User: The target is bacterial ribonuclease H.

Target sequence: MKKISLFCDGSSLGNPGSGGYCAILRFGSTERIVSGGMANATNNQMELLAVIEGLAALKEPCDVTLISDSSYVIKGINEWLDGWKRKNFAKVKNPEMWQRYLDVSKIHKVHGIWVRGHDGHAENEMCDKIAKEEATKIKLMES

Starting minibinder: EKYNEREVEMLAGLVAEFIEEYLSEKSLIELGAADLKDKEKVLEEFEKRLSKVTNKKEIDEALEEMENAENKKEAVKLFKKFMKLIQ

In silico complex, binder last:
């Protein structure tokens, strides 16, 4: 299996508000950027969407190290998700998004690593910048 | 068992984001927690408290409930419960 580093960040202008996300996929010296936006989104939704869209862009099963400054995403993926599955997502926020996470991640091995936001992590800082740009595009499209 | 330093930092950040998202300045004043409107003070306070807890399972369950709060009234109730648990 290819070993992939997946760097993610999401942002919204208002919470909820105009949202943007960015994921950077790295394999050796090769890099791919996936980004987009969504109206009426929360910060947590954009952080999670970054992961979903990053994983969905992979063309084959990979061993994925996820790097994110989202406590919500990292705690969810590493610890809470198993319990949520057993409860059929009863009283869980974003259940459809977490179910989509399960769909796109099922062929992969995924392990989350939490990093401090704005602590000199170049890829996460680039993701933050791109996510904010995508959110701004969504806001400008709203009339 | 205790949280390690990385867990403490991550979870304090989770609490700070929860406060920013769900707790108005008015709510914080009514809770006797007006200083928690300052994100840096929130991080410092909860890193300190989380480093001292030994009941990780109960704390983790409370944080999970807070992250799944459906509205502001529920969020305030869950935060009060969390604050009592983490004293």
């Amino acid at each position: 299996m290819k070993k992939i580093s997946l760097f993610c960040d999401g942002s919204s202008l208002g919470n909820p508000g105009s949202g943007g996300y960015c994921a950077i996929l790295r394999f050796g010296s090769t890099e791919r950027i996936v980004s987009g936006g969504m109206a009426n989104a929360t910060n947590n939704q954009m952080e999670l969407l970054a992961v979903i869209e990053g994983l969905a862009a992979l063309k084959e099963p990979c061993d994925v190290t996820l790097i994110s400054d989202s406590s919500y995403v990292i705690k969810g993926i590493n610890e809470w998700l198993d319990g949520w599955k057993r409860k059929n997502f009863a009283k869980v926020k974003n259940p459809e998004m977490w179910q989509r996470y399960l769909d796109v991640s099922k062929i992969h091995k995924v392990h989350g690593i939490w990093v401090r936001g704005h602590d000199g992590h170049a890829e996460n800082e680039m993701c933050d910048k791109i996510a904010k740009e995508e959110a701004t595009k969504i806001k400008l499209m709203e009339s | 068992e205790k949280y390690n330093e990385r867990e403490v930092e991550m979870l304090a950040g989770l609490v700070a984001e929860f406060i920013e998202e769900y707790l108005s300045e008015k709510s914080l004043i009514e809770l006797g927690a007006a200083d928690l409107k300052d994100k840096e003070k929130v991080l410092e306070e909860f890193e300190k408290r989380l480093s001292k807890v030994t009941n990780k399972k109960e704390i983790d369950e409370a944080l999970e409930e807070m992250e799944n709060a459906e509205n502001k009234k529920e969020a305030v109730k869950l935060f009060k419960k969390f604050m009592k648990l983490i004293q």

Advisor: Nothing here comes from an assay; all structures and effects on binding are a model's predictions.

User: Suppose the first round introduces Asp60→Asn into the binder. What happens to binding?

Advisor: Predicted binding stays put. Asp60, on the binder's helix 4, forms a salt bridge with target Lys75 but lies near the like charge of target Glu79. Neutral asparagine hydrogen-bonds to both and rests against Glu79, so the lost attraction and the relieved repulsion may cancel. The starting sequence remains the working design.

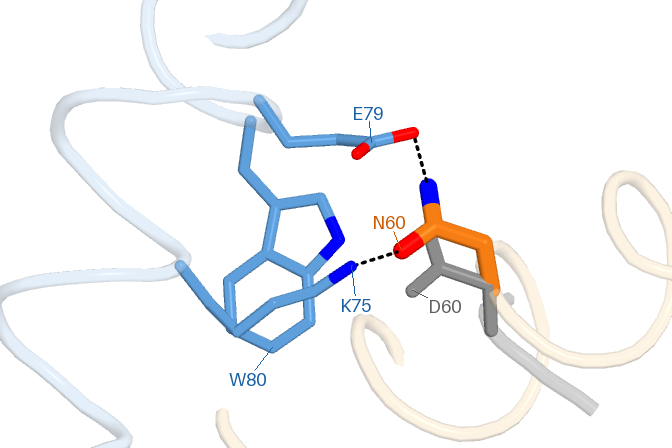
Asp60→Asn, with the old side chain in gray, the new one in orange, and target Lys75, Glu79 and Trp80 in blue. These views use one predicted model apiece and draw its polar contacts as dashes; the text follows the consensus of the predictions, so the two can differ.

User: In the model, do Glu9→Asp, Met10→Glu and Asn68→Ser together tighten or loosen the complex?

Advisor: They loosen the modelled complex greatly and are dropped. Beforehand, binder Glu9 pairs with target Arg116, Met10 lies against target Ser71, Ile74, Lys75 and Trp114, and Asn68 meets target Val92 and Lys93. The variant cannot be placed reliably. A charge in the largely nonpolar site around Met10 is a plausible cost, but the mutations are not separated.

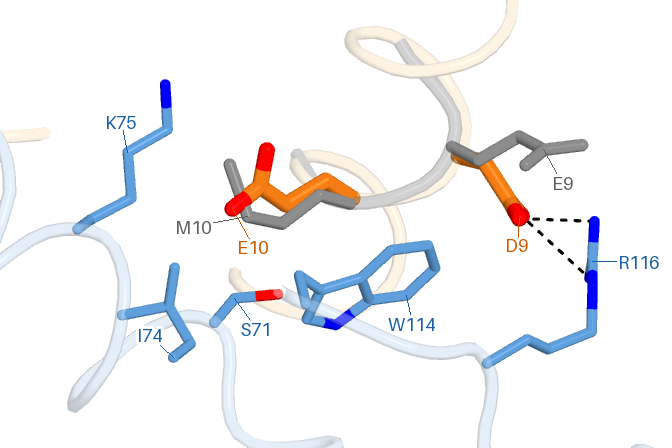
Met10→Glu and Glu9→Asp, with target Ser71, Ile74, Lys75, Trp114 and Arg116.

User: Say whether Asn68→Asp raises binding.

Advisor: It does, in the prediction. This helix 4 residue gives up its contact with target Val92 and its hydrogen bond to the backbone of target Lys93, and forms a salt bridge with target Lys87. Elsewhere, binder Leu14 gains target Tyr72 and binder Glu17 gains target Ser71, while binder Tyr22 loses its hydrogen bond to Lys93. An acid may suit this lysine-rich patch, though the wider shifts could also contribute. Asp68 enters the working design.

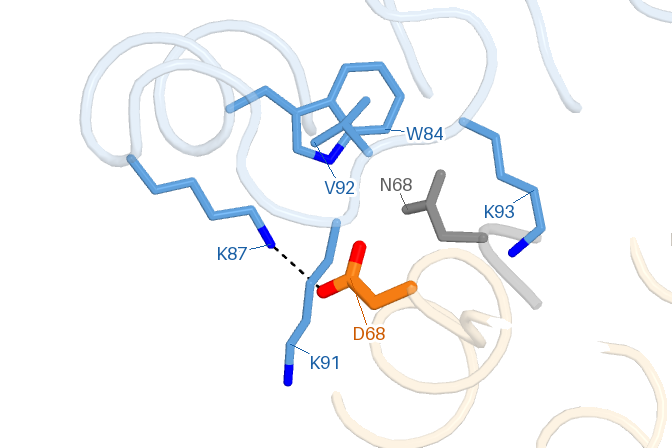
Asn68→Asp, with target Trp84, Lys87, Lys91, Val92 and Lys93.

User: After Leu14→Thr, Glu17→Gln and Glu21→Asn, how well does the binder bind?

Advisor: It is predicted to bind far less well, so the set is left out. All three sit on helix 1. Leu14 touches target Ser71, Tyr72 and Trp80, Glu17 hydrogen-bonds to the target backbone at Ser71 and Tyr72, and Glu21 engages target Thr42, Asn43 and Asn44. With no dependable structure for the variant, the loss cannot be traced to particular contacts.

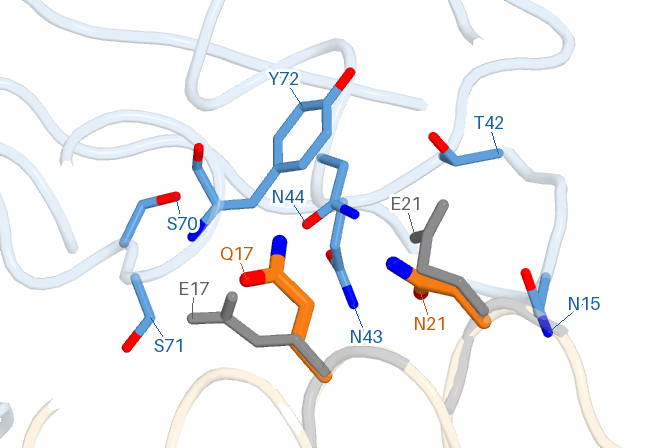
Glu21→Asn and Glu17→Gln laid onto the earlier design's pose, with target Thr42, Asn43, Asn44, Ser71 and Tyr72.

User: What does Glu21→Asn alone do to binding?

Advisor: It sharply weakens predicted binding. Glu21 hydrogen-bonds to target Thr42 and to the backbone of target Asn43 and Asn44. Asparagine bonds to target Asn15 and Asn44 but lets go of Thr42 and Asn43. Asn43 and Asn44 begin a helix, where exposed backbone NH groups generally welcome a negative charge, so both reach and charge probably matter. Glu21 stays.

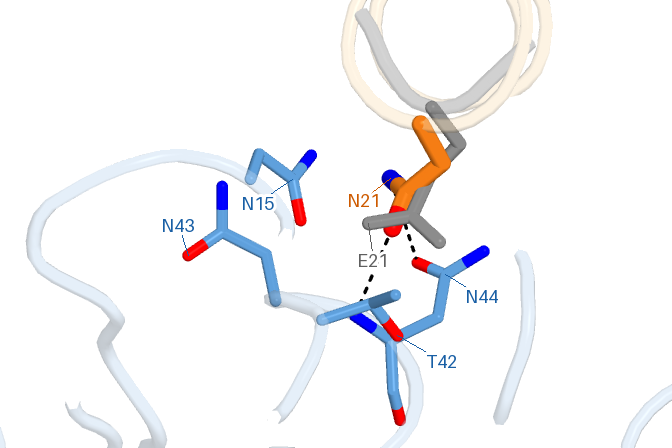
Glu21→Asn, with target Asn15, Thr42, Asn43 and Asn44.

User: If this round introduces Asp60→Trp, what happens to binding?

Advisor: Computed binding falls steeply. In the working design, Asp60 only grazes target Lys75. Tryptophan presses against target Lys75 and Glu79, while binder Leu11 loses its contact with Lys75. Since asparagine was tolerated here, the trouble is more likely a bulky ring among charged side chains than the missing acid. Asp60 is kept.

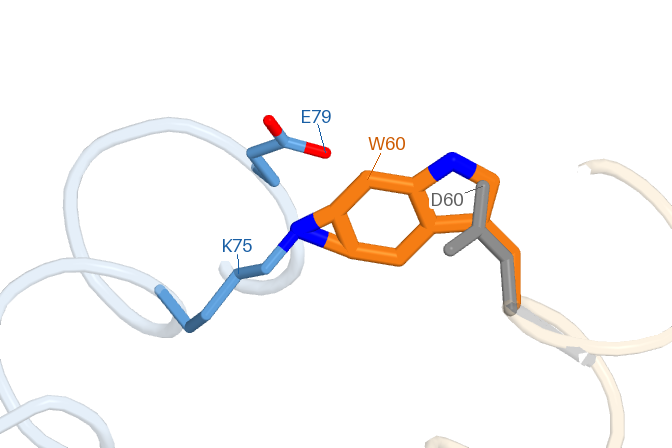
Asp60→Trp, with target Lys75 and Glu79.

User: Does Leu14→Lys tighten or loosen the modelled complex?

Advisor: It loosens it severely, and the model finds no trustworthy bound arrangement. Leu14 nestles against target Ser71 and the rings of target Tyr72 and Trp80. Burying a charged amine there would mean stripping away its water, which suggests that this position needs a nonpolar side chain. The working design keeps leucine.

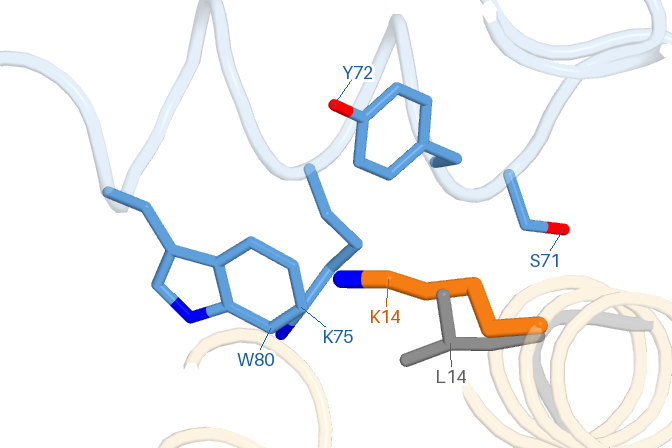
Leu14→Lys laid onto the earlier design's pose, with target Ser71, Tyr72, Lys75 and Trp80.

User: Say whether Glu17→Met, Glu21→Asp and Ala69→Ile raise binding.

Advisor: They don't; predicted binding is far lower, and they are discarded. Methionine cannot reproduce the hydrogen bonds from Glu17 to the target backbone, and aspartate may be too short to replace Glu21 at target Thr42, Asn43 and Asn44. Ala69, in a binder loop, bonds through its backbone to target Lys93. The variant's placement is uncertain, so any of the three could be responsible.

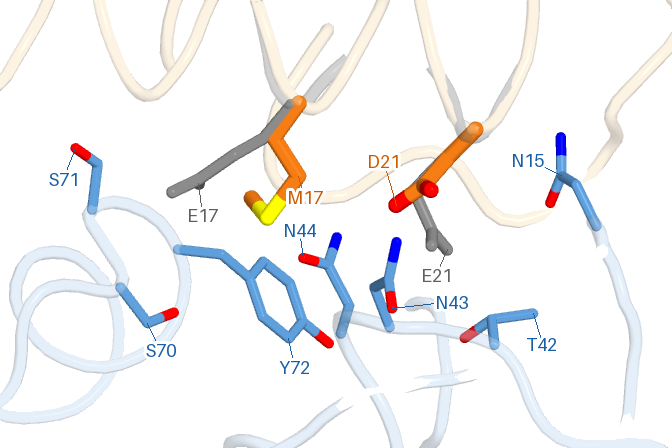
Glu21→Asp and Glu17→Met laid onto the earlier design's pose, with target Thr42, Asn43, Asn44, Ser71 and Tyr72.

User: After Met10→Phe, how well does the binder bind?

Advisor: Better than before, the model predicts. In the working design, Met10 on helix 1 contacts target Ser71, Lys75 and Trp114, and its backbone hydrogen-bonds to Ser71. Phenylalanine preserves all of this and also reaches target Ile74, although binder Leu11 loses its packing against Lys75. The broad, rigid ring probably fills this largely nonpolar site more completely. Phe10 is carried forward alongside Asp68.

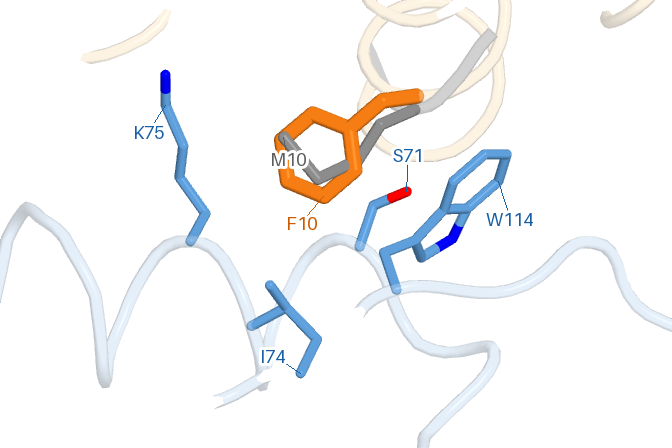
Met10→Phe, with target Ser71, Ile74, Lys75 and Trp114.

User: What does Glu67→Ile do to binding?

Advisor: It weakens modelled binding greatly. Glu67, on helix 4, lies across target Tyr72 and Trp80, with a hydrogen bond from its backbone to target Lys93. Isoleucine retains only Trp80, and binder Glu21 loses its bond to the backbone of target Asn43. A shorter, branched side chain seems unable to span the two rings, even though it is more hydrophobic. The mutation is not adopted.

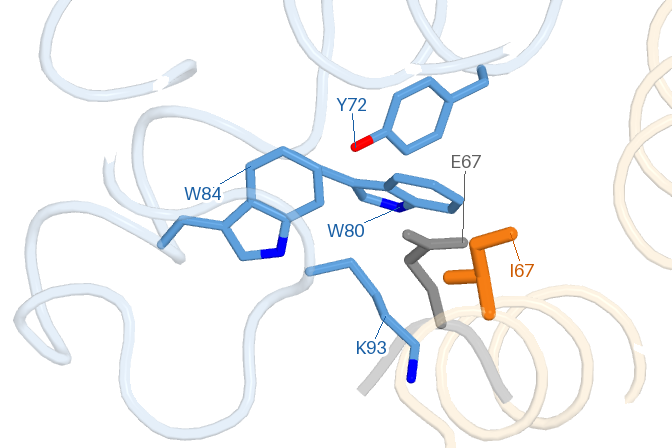
Glu67→Ile, with target Tyr72, Trp80, Trp84 and Lys93.

User: Suppose I introduce Glu64→Lys. What happens to binding?

Advisor: Predicted binding stays about level. Either side chain on helix 4 leans on target Trp80, which suggests that the hydrocarbon stalk matters more here than the charge at its tip. Binder Arg6 gains packing with target Trp114, and binder Asp68 a hydrogen bond to target Trp84, without a clear benefit. Glu64 remains.

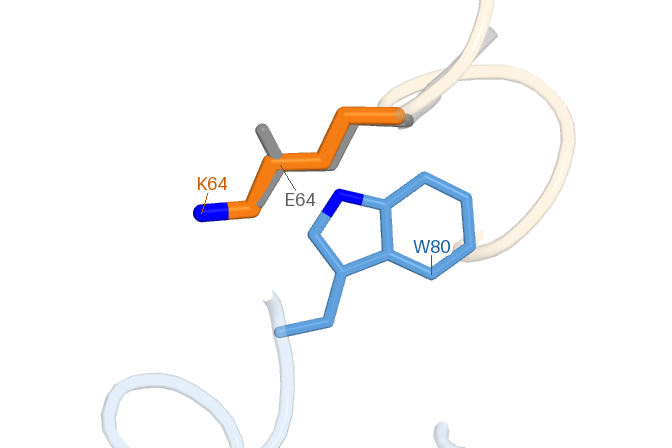
Glu64→Lys, with target Trp80.

User: Do Arg6→Lys, Tyr22→Met and Glu70→Asp tighten or loosen the complex in the model?

Advisor: They loosen the modelled complex. Lys6 touches target Trp114 but lacks arginine's hydrogen bond to its backbone. Met22 contacts target Lys93 as tyrosine did. In the binder loop, the shorter Asp70 stays against target Lys91 but loses the salt bridge. Binder Glu21 also loses its bonds to the target backbone, while binder Glu67 gains a salt bridge with Lys93. The lost polar contacts may outweigh the gains, but no mutation is isolated, and none is kept.

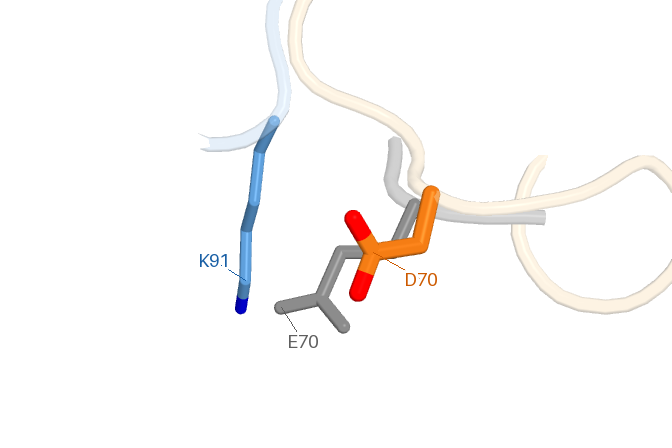
Glu70→Asp, with target Lys91.

User: Say whether Glu67→Gln, Asp68→Asn and Ile86→Thr raise binding.

Advisor: They do, by the model's estimate, and all three join the working design. Gln67 has glutamate's length and, unlike isoleucine, still spans target Tyr72 and Trp80. Asn68, the starting residue, trades the salt bridge with target Lys87 for its earlier contacts with target Val92 and the Lys93 backbone. Position 86, on helix 5, makes no lasting target contact either way.

Elsewhere, binder Asp60 regains its salt bridge with target Lys75 and binder Glu64 hydrogen-bonds to target Trp84, while the binder loop loses some contact with target Lys91 and Lys93. The credit belongs to the set. Aspartate was favored at 68 when changed alone, so this round does not show that asparagine is better in itself.

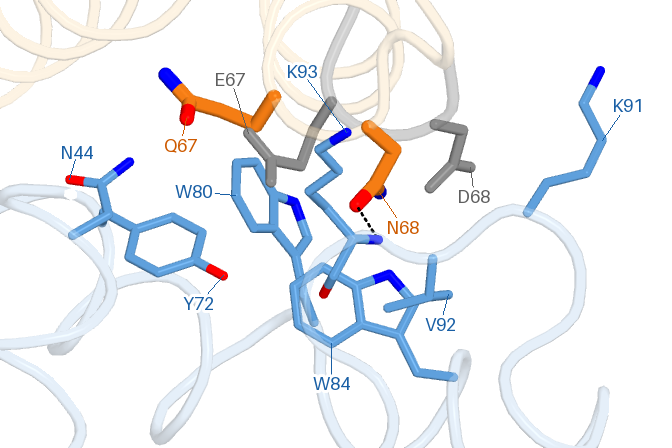
Glu67→Gln and Asp68→Asn, with target Tyr72, Trp80, Trp84, Val92 and Lys93.

User: After Phe10→Leu, Leu14→Ile and Glu21→Gln, how well does the binder bind?

Advisor: Far less well, according to the prediction. Leu10 falls short of target Ile74. Ile14 leaves target Tyr72 and Trp80, touching target Ser71 and Lys75. Gln21 still meets target Asn15 and Asn44 but loses target Thr42 and the bond to the Asn44 backbone. Each swap looks conservative, yet each alters shape or charge at a closely fitted site, and the costs may add up. The working design is unchanged.

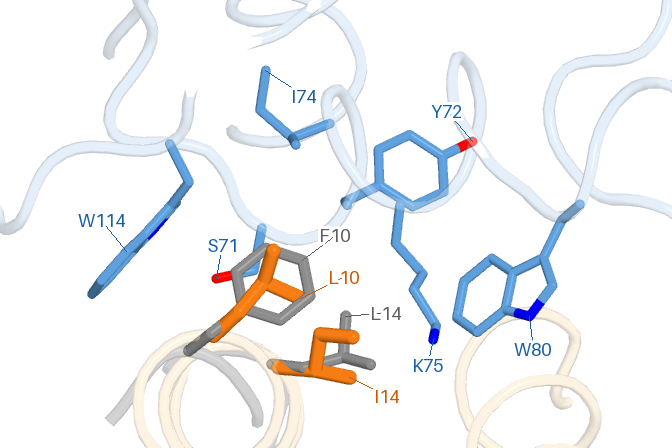
Phe10→Leu and Leu14→Ile, with target Ser71, Tyr72, Ile74, Lys75, Trp80 and Trp114.

User: What does Leu11→Trp do to binding?

Advisor: It weakens predicted binding greatly, so Leu11 stays. This helix 1 leucine only brushes target Lys75, whereas tryptophan lies firmly against it. The contacts don't explain the loss, though it echoes Asp60→Trp, which also put a large ring beside that lysine.

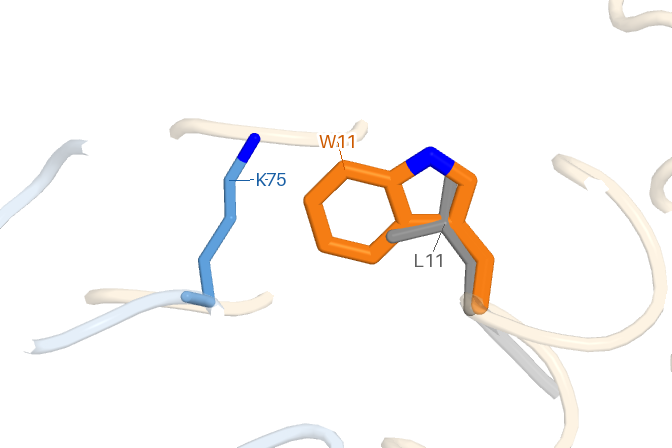
Leu11→Trp, with target Lys75.

User: If I introduce Arg6→Ser, Glu17→Pro and Glu21→Arg, what happens to binding?

Advisor: Computed binding decreases, and the set is dropped. Ser6 scarcely reaches target Trp114, which arginine both touches and hydrogen-bonds to. Pro17 loses glutamate's contacts with target Ser70, Ser71 and Tyr72, and proline also tends to disturb helices. Arg21 rests against target Asn15 and Thr42 without glutamate's hydrogen bonds. Helix 1 thus loses polar anchors along its length, a likely cause that cannot be divided among the mutations.

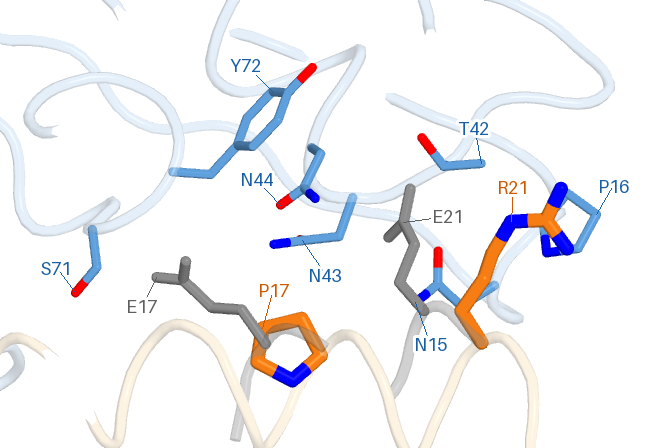
Glu21→Arg and Glu17→Pro, with target Asn15, Thr42, Asn43, Asn44, Ser71 and Tyr72.

User: In the model, do Phe10→Leu, Leu14→Ser and Glu20→Asp tighten or loosen the complex?

Advisor: The modelled complex becomes far looser. Leu10 again misses target Ile74, and the small, polar Ser14 loses target Tyr72 and Trp80 and hardly meets target Ser71. Asp20 keeps glutamate's hydrogen bonds to target Asn15 and Asn43 and bonds further to Asn15. That points toward lost packing at 10 and 14, without proving it. None is carried forward.

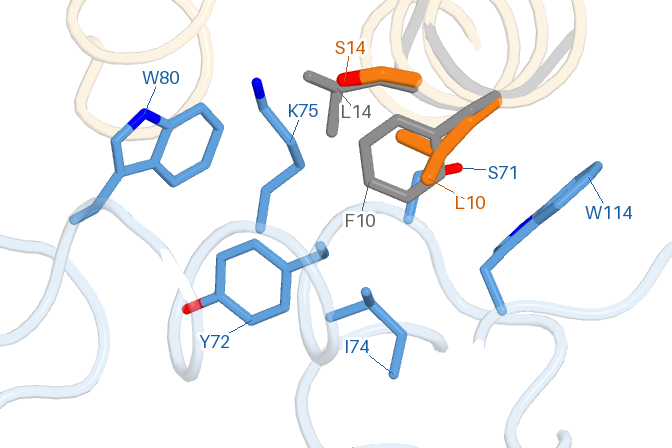
Phe10→Leu and Leu14→Ser, with target Ser71, Tyr72, Ile74, Lys75, Trp80 and Trp114.

User: Say whether Glu20→Ile raises binding.

Advisor: It doesn't; predicted binding is flat. Glu20, on helix 1, hydrogen-bonds to target Asn43 through its side chain and to target Asn15 through its backbone. Isoleucine keeps only the backbone bond, so the link to Asn43 appears to add little. Glu20 stays.

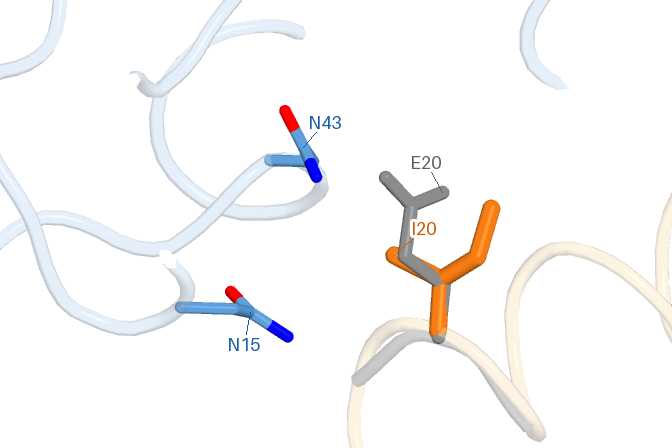
Glu20→Ile, with target Asn15 and Asn43.

User: After Glu20→Asn, how well does the binder bind?

Advisor: It is expected to bind about as well as before. Asparagine likewise loses target Asn43 and retains the backbone bond to target Asn15. With polar and nonpolar replacements faring alike, the side chain here probably matters little. The working design keeps Glu20.

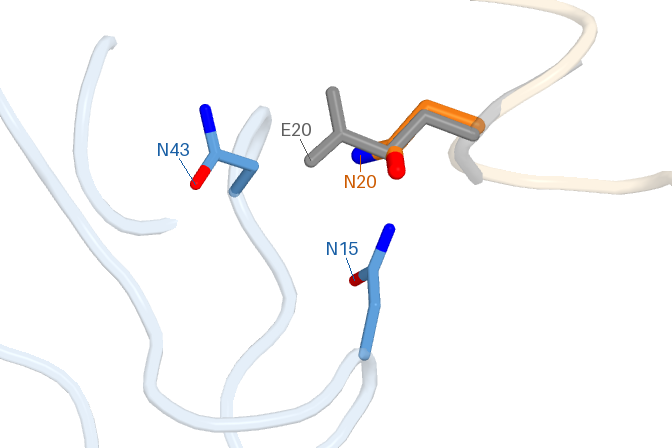
Glu20→Asn, with target Asn15 and Asn43.

User: Which design ranks best overall?

Advisor: The best is the working design from round 13, which is predicted to bind far better than the start and has a confidently modelled interface. It carries Met10→Phe, Glu67→Gln and Ile86→Thr, with position 68 back at asparagine.

Final sequence: EKYNEREVEFLAGLVAEFIEEYLSEKSLIELGAADLKDKEKVLEEFEKRLSKVTNKKEIDEALEEMQNAENKKEAVKLFKKFMKLTQ

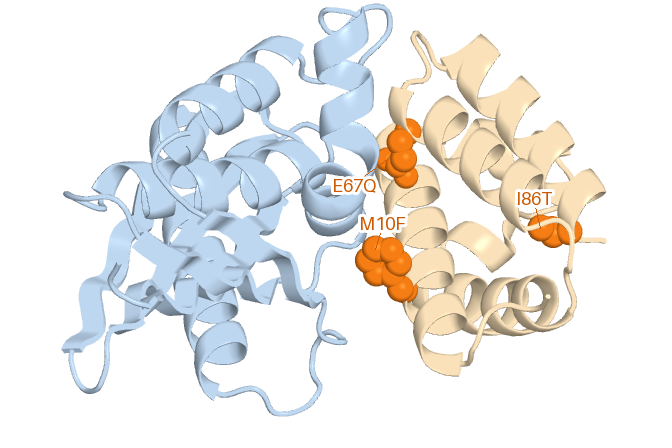
The whole final complex, with the target in pale blue, the binder in pale orange, and side chains that differ from the start as orange spheres.

User: What does this target want from a binder?

Advisor: The predictions favor a nonpolar center on helix 1, with an aromatic ring at binder position 10 against target Ile74 and Trp114, and leucine at 14 against target Tyr72 and Trp80. They also favor glutamate at 21, reaching target Thr42 and the start of the adjoining helix. Binder Arg6, Glu9 and Glu17 add polar links to target Trp114, Arg116 and the Ser71–Tyr72 backbone respectively, though none was varied alone.

On helix 4, the model prefers a long side chain such as glutamine or glutamate at 67, spanning target Tyr72 and Trp80. Position 68 can use aspartate toward target Lys87 or asparagine toward target Val92 and Lys93. There is latitude at binder position 20, for lysine at 64 and for asparagine at 60.

The predictions argue against lysine at 14, a shorter neutral residue at 21, isoleucine at 67, and tryptophan at 11 or 60, where extra contact with target Lys75 comes with much weaker computed binding.